# Fitting a helical minibinder to a Roseovarius DUF6455 protein

How do you cover a helical surface where bulky aromatic side chains sit among charged ones? Nonpolar groups favor burial, while charges need water or a partner, and a binder must accommodate both. That is the problem posed by this DUF6455 domain-containing protein from Roseovarius.

Target sequence: MPPLGDMRRHYWLVLDMARLAGVDLVAAFRDGRIDNKSWAAMVASCRMCGDVEACKDCLQDRSVGGEPPSGCRNRAKFTWLREEQKATIS

Starting binder, a 63-residue design with three helices: PPGHVLRHLHPPGGPAAARYYRDLIAIMKSQLRATSDPEMRRALREMIEEVEEDFRYYLEHFA

Folding the sequences together gives this model.
């Protein structure tokens, strides 16, 4: 049985990966687009990740607008939030 | 040591950075109030302290 990832580490990974994907999670929360339950679910999903090294490699590039690794469990959620964010800019 | 939040923010020395610190702290405190999971509560308390310390450092040196 694989152990869950560290809570603090994965909290920051979710925030960093969202930023990489072009998602402002702070704004999403402030605007009511996500709530405490949804944020906690993203962290829990990240803690089940089997390839943290792929995330760390992406983040070392420090580019905004990149793509999360294909194995990222939150990839679809970040895509959805980014598209929602873009729809409000017009 | 200060720098975890600063490393993620690349602070510009302006009001946008200050707002981000305040908003993130407020969100973490809201999350702390909403969860009963002891592991999450402990992690949030530690992260809030770290971010508040980084924010004080930011205000002293960049504000």
């Amino acid at each position: 049985m694989p152990p869950l990832g560290d809570m603090r580490r994965h909290y920051w990974l979710v925030l960093d990966m969202a930023r990489l994907a072009g998602v402002d999670l702070v704004a999403a929360f402030r605007d009511g687009r996500i709530d405490n339950k949804s944020w906690a679910a993203m962290v829990a999903s990240c803690r089940m990740c089997g390839d943290v090294e792929a995330c760390k490699d992406c983040l070392q590039d420090r580019s905004v607008g990149g793509e999360p690794p294909s194995g990222c469990r939150n990839r679809a959620k970040f895509t959805w939030l980014r598209e929602e964010q873009k729809a409000t800019i017009s | 040591p200060p720098g975890h939040v600063l490393r993620h923010l690349h602070p510009p020395g302006g009001p946008a950075a200050a707002r981000y610190y305040r908003d993130l702290i407020a969100i973490m405190k809201s999350q702390l109030r909403a969860t009963s999971d002891p592991e999450m509560r402990r992690a949030l308390r530690e992260m809030i302290e770290e971010v508040e310390e980084d924010f004080r450092y930011y205000l002293e040196h960049f504000a």

Nothing here is measured: every structure and every effect on binding comes from a model. Each step edits the template, meaning the best design so far, and edited residues always belong to the binder.

## Step 1: His4Arg, Leu9Val, Glu50Asp

In helix 1, His4 hydrogen-bonds to and rests on target Trp12, while Leu9 grazes target Arg19. In helix 3, Glu50 forms a salt bridge with target Arg8. Predicted recognition improves, and this variant becomes the template.

Arg4 still lies against Trp12, Val9 loses contact, and Asp50 only brushes Arg8. Binder Arg7 gains a backbone hydrogen bond to target Arg19, and binder His8 shifts from Trp12 onto Leu15 and Arg19. A better-seated helix 1 may explain the gain.

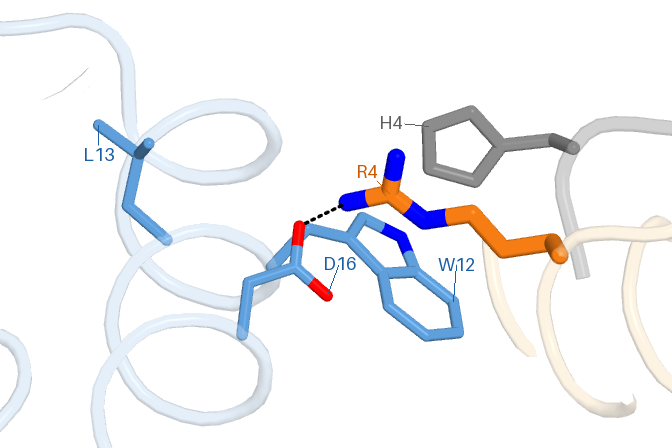
His4Arg beside target Trp12, Leu13 and Asp16, with the old side chain gray, the new one orange and target residues blue. Dashes in these pictures mark polar contacts in a single prediction; the description keeps to bonds found in a majority of the models.

## Step 2: Pro11Gly, Glu52Lys

Neither Pro11 in helix 1 nor Glu52 in helix 3 steadily touches the target. Binding is predicted to weaken.

The replacements make no contact either, and binder Arg7 loses its backbone bond. Flexible glycine might loosen helix 1, but the contacts explain little.

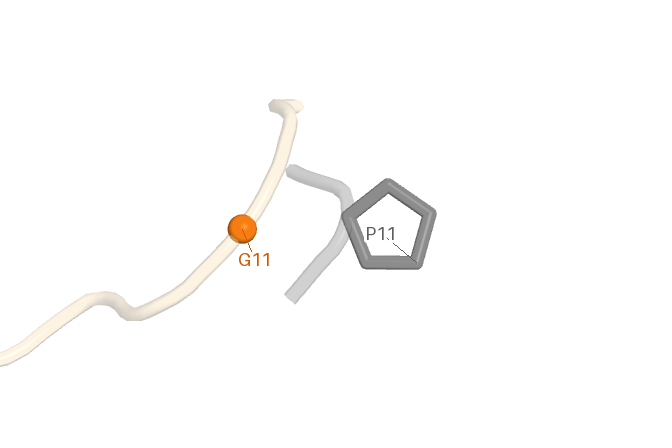
Pro11Gly, with no target residue close enough to draw.

## Step 3: Arg4Phe, Val5Leu, Gln31Asn

Arg4 rests on target Trp12, which Val5 grazes. In helix 2, Gln31 hydrogen-bonds to target Tyr11 and lies against Tyr11 and Trp39. Computed affinity turns out lower.

Leu5 reaches Trp12, but Phe4 drops away. Asn31 keeps the hydrogen bond without the packing, perhaps because it is a carbon shorter.

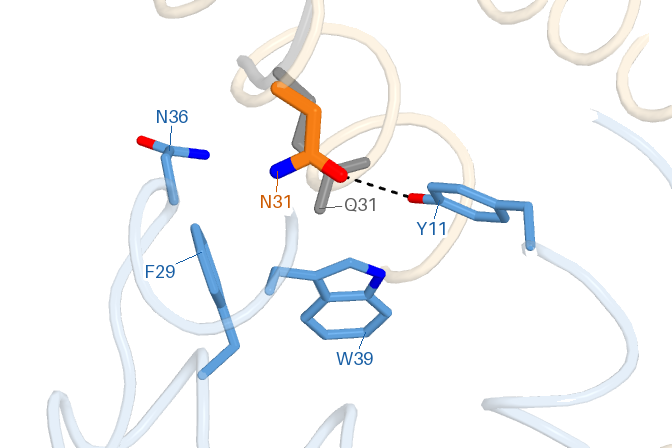
Gln31Asn with target Tyr11, Phe29, Asn36 and Trp39.

## Step 4: Gln31Ala, Leu44Asn, Glu46Asn

Gln31 engages target Tyr11 and Trp39, Leu44 skims Tyr11, and Glu46 pairs with target Arg8. Against the template, this variant likely loses by a wide margin.

No reliable bound arrangement emerges. Removing a hydrogen-bonding group, a hydrophobic side chain and a charge together may be too much.

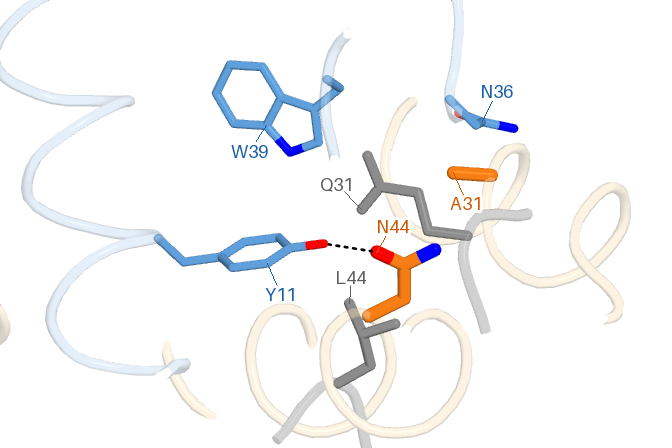
Gln31Ala and Leu44Asn with target Tyr11, Asn36 and Trp39.

## Step 5: Ile27Leu, Ala43Lys

Ile27 in helix 2 nestles among target Val26, Phe29 and Trp39; Ala43 in helix 3 touches target Met7. Predicted recognition is far poorer.

Leu27 misses Trp39, suggesting that shape matters even between isomers. Lys43 keeps Met7 but brings positive charge to an arginine-rich surface, which could also hurt.

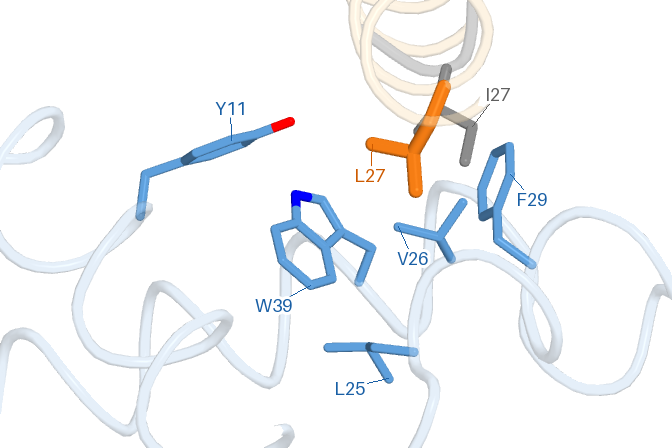
Ile27Leu with target Tyr11, Leu25, Val26, Phe29 and Trp39.

## Step 6: Asp23Ser, Glu39Lys, Glu46Phe

These acids pair with target Arg30, Arg47 and Arg8, respectively. Modelled binding is weaker than the template's.

Ser23 makes only glancing contact, Lys39 makes none, and Phe46 leans on Arg8 without neutralizing it. The lost salt bridges are the likely cost.

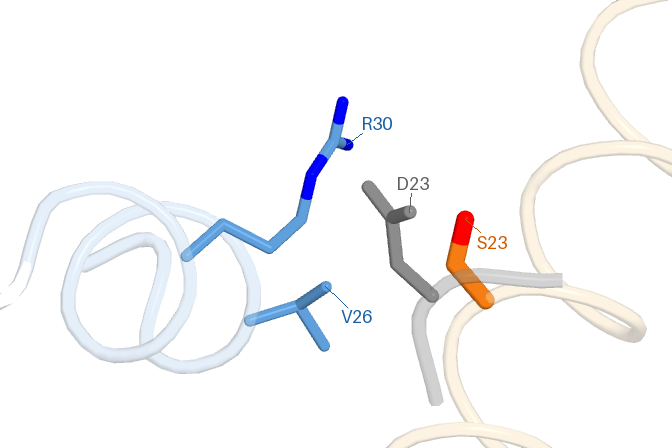
Asp23Ser with target Val26 and Arg30.

## Step 7: Ile27Tyr, Ala34Ser

Ile27 fills the target's Val26, Phe29 and Trp39 patch, while Ala34, further along helix 2, touches target Asn36. Predicted affinity falls sharply.

Ser34 adds a hydrogen bond to Asn36, but Tyr27 retains only Phe29. Like leucine, tyrosine seems a poorer fit than isoleucine.

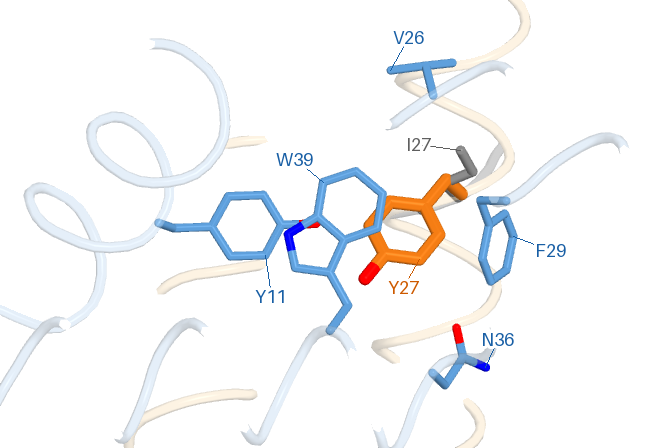
Ile27Tyr with target Tyr11, Val26, Phe29, Asn36 and Trp39.

## Step 8: Arg19Ser, Asp37Gln, Glu39Arg

Binder Arg19 sits near the like charge of target Arg30. Asp37, in a loop, grazes target Met7, and Glu39 contacts Met7 and pairs with target Arg47. The variant likely loses heavily.

None of the new residues holds a contact. Any relief near Arg30 is probably outweighed by reversing the charge facing Arg47.

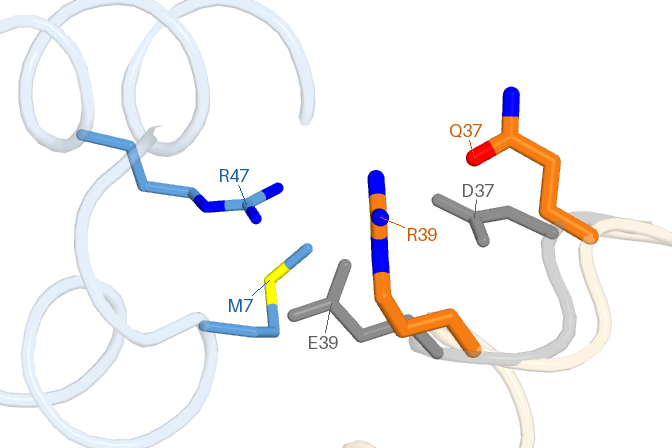
Glu39Arg and Asp37Gln with target Met7 and Arg47.

## Step 9: Asp23Tyr, Glu46Trp

Asp23 touches target Val26 and pairs with Arg30; Glu46 pairs with target Arg8. Recognition is predicted to be poorer.

Both rings lie against those same residues, but the salt bridges vanish. Aromatic contact apparently cannot replace charge pairing here.

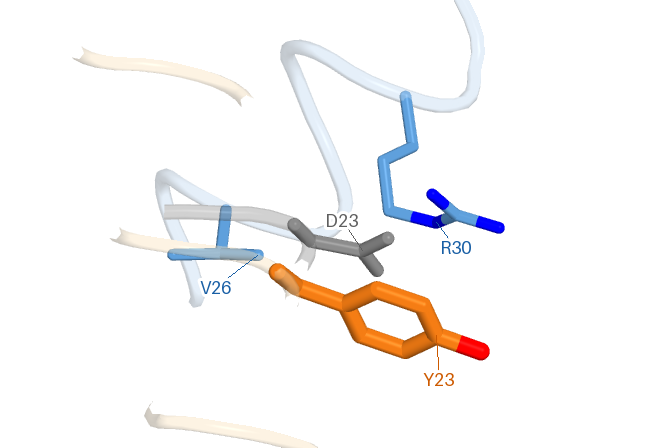
Asp23Tyr with target Val26 and Arg30.

## Step 10: Arg4His, Val9Leu

Arg4 rests on target Trp12, and Val9 has no steady partner. Reverting both gives weaker predicted binding.

Leu9 reaches target Trp12 and Leu15, but His4 only skims Trp12, and binder Arg7 and His8 lose their step 1 gains. Since Asp50 remains, that earlier improvement likely needs one or both helix 1 edits.

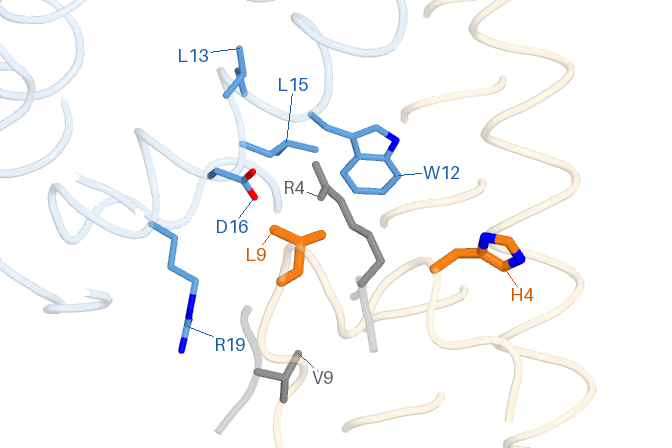
Arg4His and Val9Leu with target Trp12, Leu13, Leu15, Asp16 and Arg19.

## Step 11: Val5Ala, Pro12Met

In helix 1, Val5 grazes target Trp12 and Pro12 makes no steady contact. Computed affinity turns out higher, so this becomes the template.

Ala5 settles against Trp12, and Met12 lies along target Arg19. Binder His8 regains Trp12 and hydrogen-bonds to Arg19, replacing the bond from binder Arg7. Arg4 now pairs with target Asp16. A smaller side chain may let the helix approach while methionine extends its reach, though neither edit is tested alone.

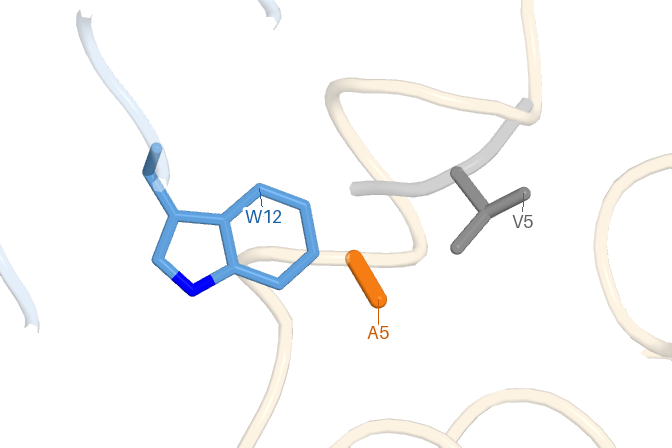
Val5Ala with target Trp12.

## Step 12: Gly13Ser, Glu52Lys

Neither Gly13, in the loop after helix 1, nor Glu52 has a steady target partner. The variant likely loses to the template.

Both positions stay out of contact, yet binder His8 loses a hydrogen bond to target Arg19. Any effect seems indirect.

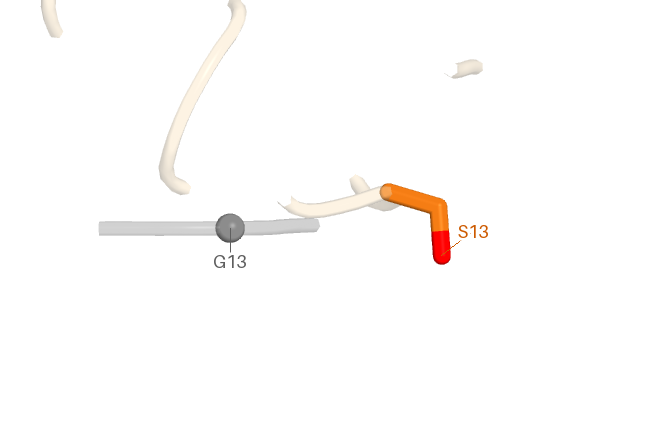
Gly13Ser, with the old binder laid onto the new pose and no target residue close enough to draw.

## Step 13: His8Tyr, Tyr20Met, Met40Leu

His8 contacts target Trp12, Leu15 and Arg19 and hydrogen-bonds to Asp16 and Arg19. Tyr20 touches target Val26, and Met40 touches target Met7. Predicted recognition is about equal, and the template stays.

Tyr8 keeps the packing and the backbone bond to Arg19 but loses the other hydrogen bonds. Met20 and Leu40 keep their partners. Preserved nonpolar contact may explain the tie.

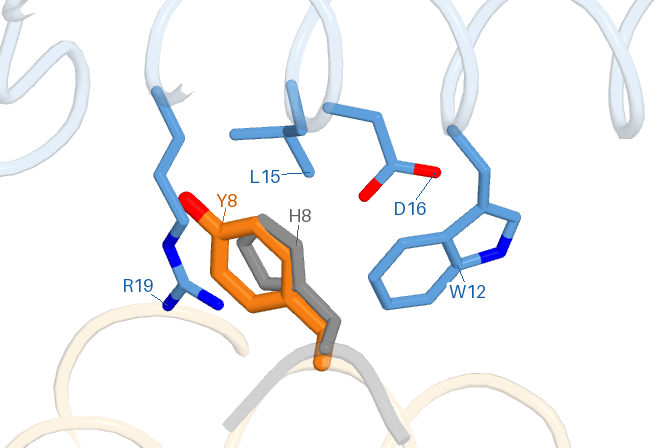
His8Tyr with target Trp12, Leu15, Asp16 and Arg19.

## Step 14: Arg4Ala, Glu39Val

Arg4 covers target Trp12 and pairs with Asp16; Glu39 touches target Met7 and pairs with Arg47. Modelled binding is far weaker.

Ala4 loses contact and Val39 only brushes Met7. Losing salt bridges at opposite ends of the site is the probable cause.

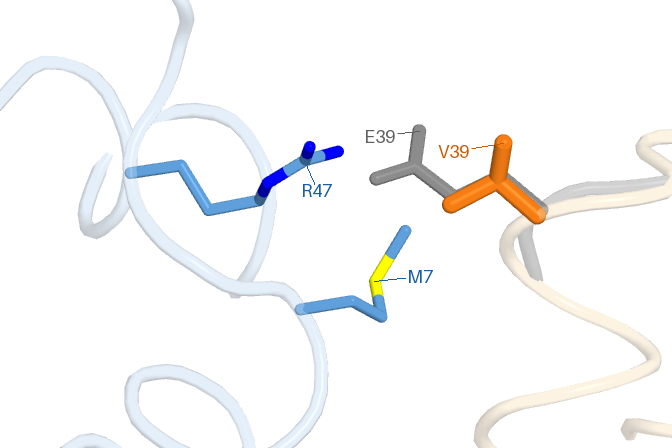
Glu39Val with target Met7 and Arg47.

## Step 15: Gly3Leu, Gly13Ser

Both glycines sit in loops flanking helix 1, without steady target contact. Predicted affinity drops.

Neither replacement finds a partner, while binder Arg4 loses its bridge to target Asp16 and His8 its hydrogen bonds to target Arg19. Glycine may permit backbone angles that position this helix.

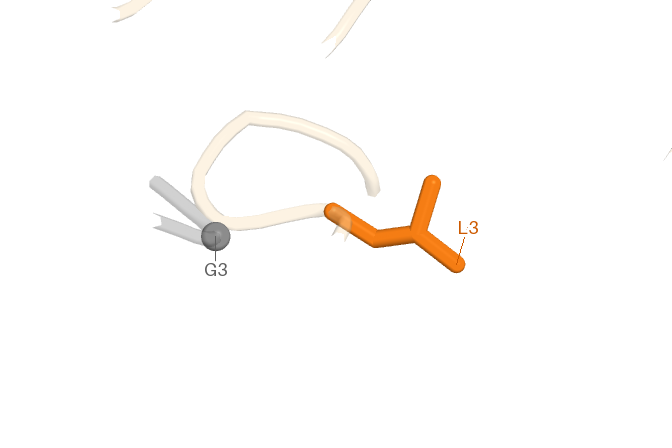
Gly3Leu, with the old binder laid onto the new pose and no target residue close enough to draw.

## Step 16: Arg4Lys, Glu46Met, Met47Phe

Arg4 engages target Trp12 and Asp16, Glu46 pairs with target Arg8, and Met47 lies against Arg8 and Tyr11. This variant likely loses by a lot.

Lys4 loses contact despite its charge, hinting that arginine's flat guanidinium group matters. Met46 touches Arg8 without a salt bridge, and Phe47 trades Arg8 for Trp12.

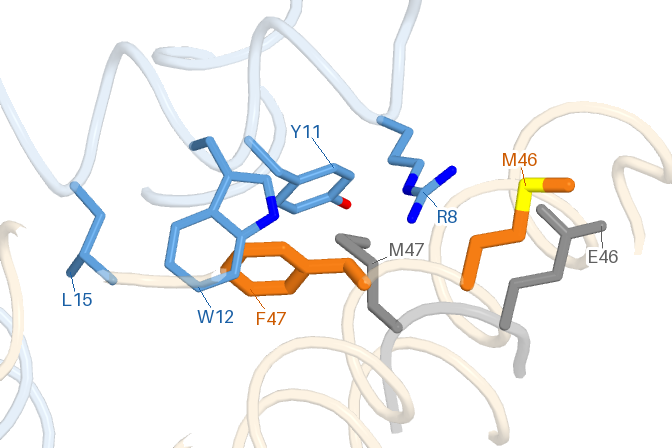
Met47Phe and Glu46Met with target Arg8, Tyr11, Trp12 and Leu15.

## Step 17: Arg4Gln, Val9Thr, Gln31Asn

Arg4 holds target Trp12 and Asp16, Val9 grazes target Arg19, and Gln31 engages target Tyr11 and Trp39. Predicted recognition is much poorer.

Gln4 disengages, while Thr9 still grazes Arg19. Asn31 keeps its hydrogen bond and Trp39 but no longer rests on Tyr11. Losses at both 4 and 31 plausibly contribute.

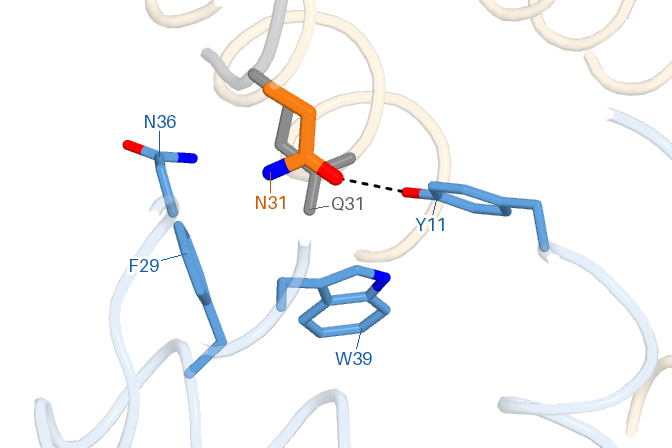
Gln31Asn with target Tyr11, Phe29, Asn36 and Trp39.

## Step 18: Met12Gln, Tyr20Glu, Met47Trp

Met12 touches target Arg19, Tyr20 touches target Val26, and Met47 touches target Arg8 and Tyr11. Binding is expected to be far weaker.

The model cannot place this binder with confidence. Tryptophan may crowd the interface, or glutamate may suit nonpolar Val26 poorly; the effects cannot be separated.

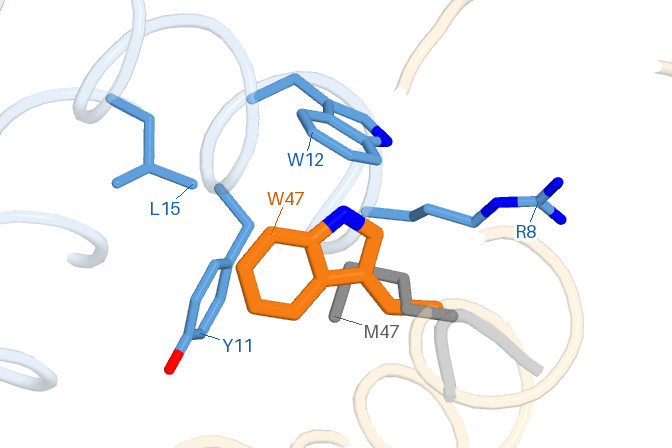
Met47Trp with target Arg8, Tyr11, Trp12 and Leu15.

## Step 19: Arg4Phe, Ser30Thr, Met47Ile

Arg4 engages target Trp12 and Asp16, Ser30 skims target Phe29 and Asn36, and Met47 meets target Arg8 and Tyr11. Computed affinity is lower.

Thr30 changes little and Ile47 adds Trp12, but Phe4 only brushes that ring and cannot pair with Asp16. Position 4 is the likeliest cause.

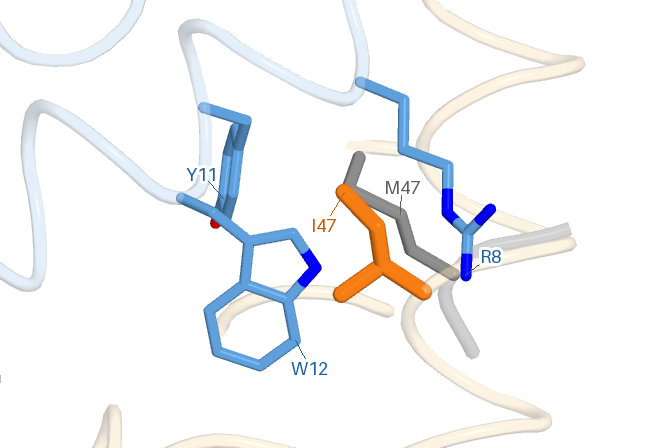
Met47Ile with target Arg8, Tyr11 and Trp12.

## What this target wants

The best design is the step 11 template, carrying His4Arg, Val5Ala, Leu9Val, Pro12Met and Glu50Asp. It has a confidently modelled interface and is predicted to bind better than the start.

Final binder: PPGRALRHVHPMGGPAAARYYRDLIAIMKSQLRATSDPEMRRALREMIEDVEEDFRYYLEHFA

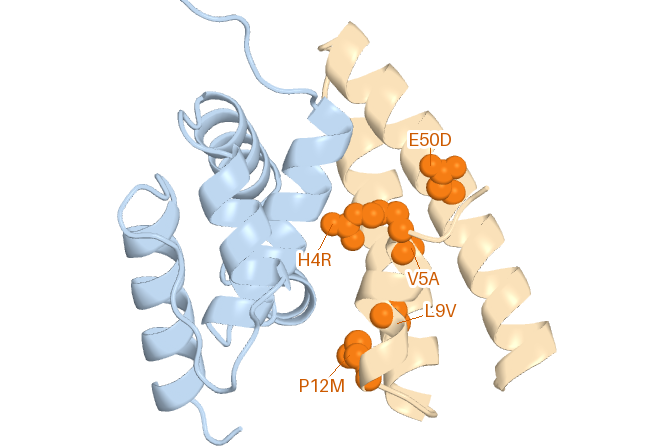
The final complex, with the target pale blue, the binder pale orange and side chains that differ from the start as orange spheres.

Every step combines edits, so preferences at single positions are inferences. On binder helix 1, the predictions favor Arg4 spanning target Trp12 and Asp16, small Ala5 beside Trp12, a ring at position 8 against Leu15 and Arg19, and Met12 along Arg19.

In the center, they favor branched, nonpolar Ile27 against target Val26, Phe29 and Trp39, with Gln31 long enough to both hydrogen-bond to Tyr11 and rest on it. Binder Leu24, Met28, Met47 and Val51 add nonpolar cover around target Tyr11 and Trp12. At the rim, they favor acids: binder Asp23 for target Arg30, Glu39 for Arg47, and Glu46 and Asp50 for Arg8.

The predictions argue against neutralizing or reversing the charges at binder positions 23, 39 and 46, replacing Arg4, reshaping Ile27, shortening Gln31, putting large rings at 47, or filling in the glycines that flank helix 1.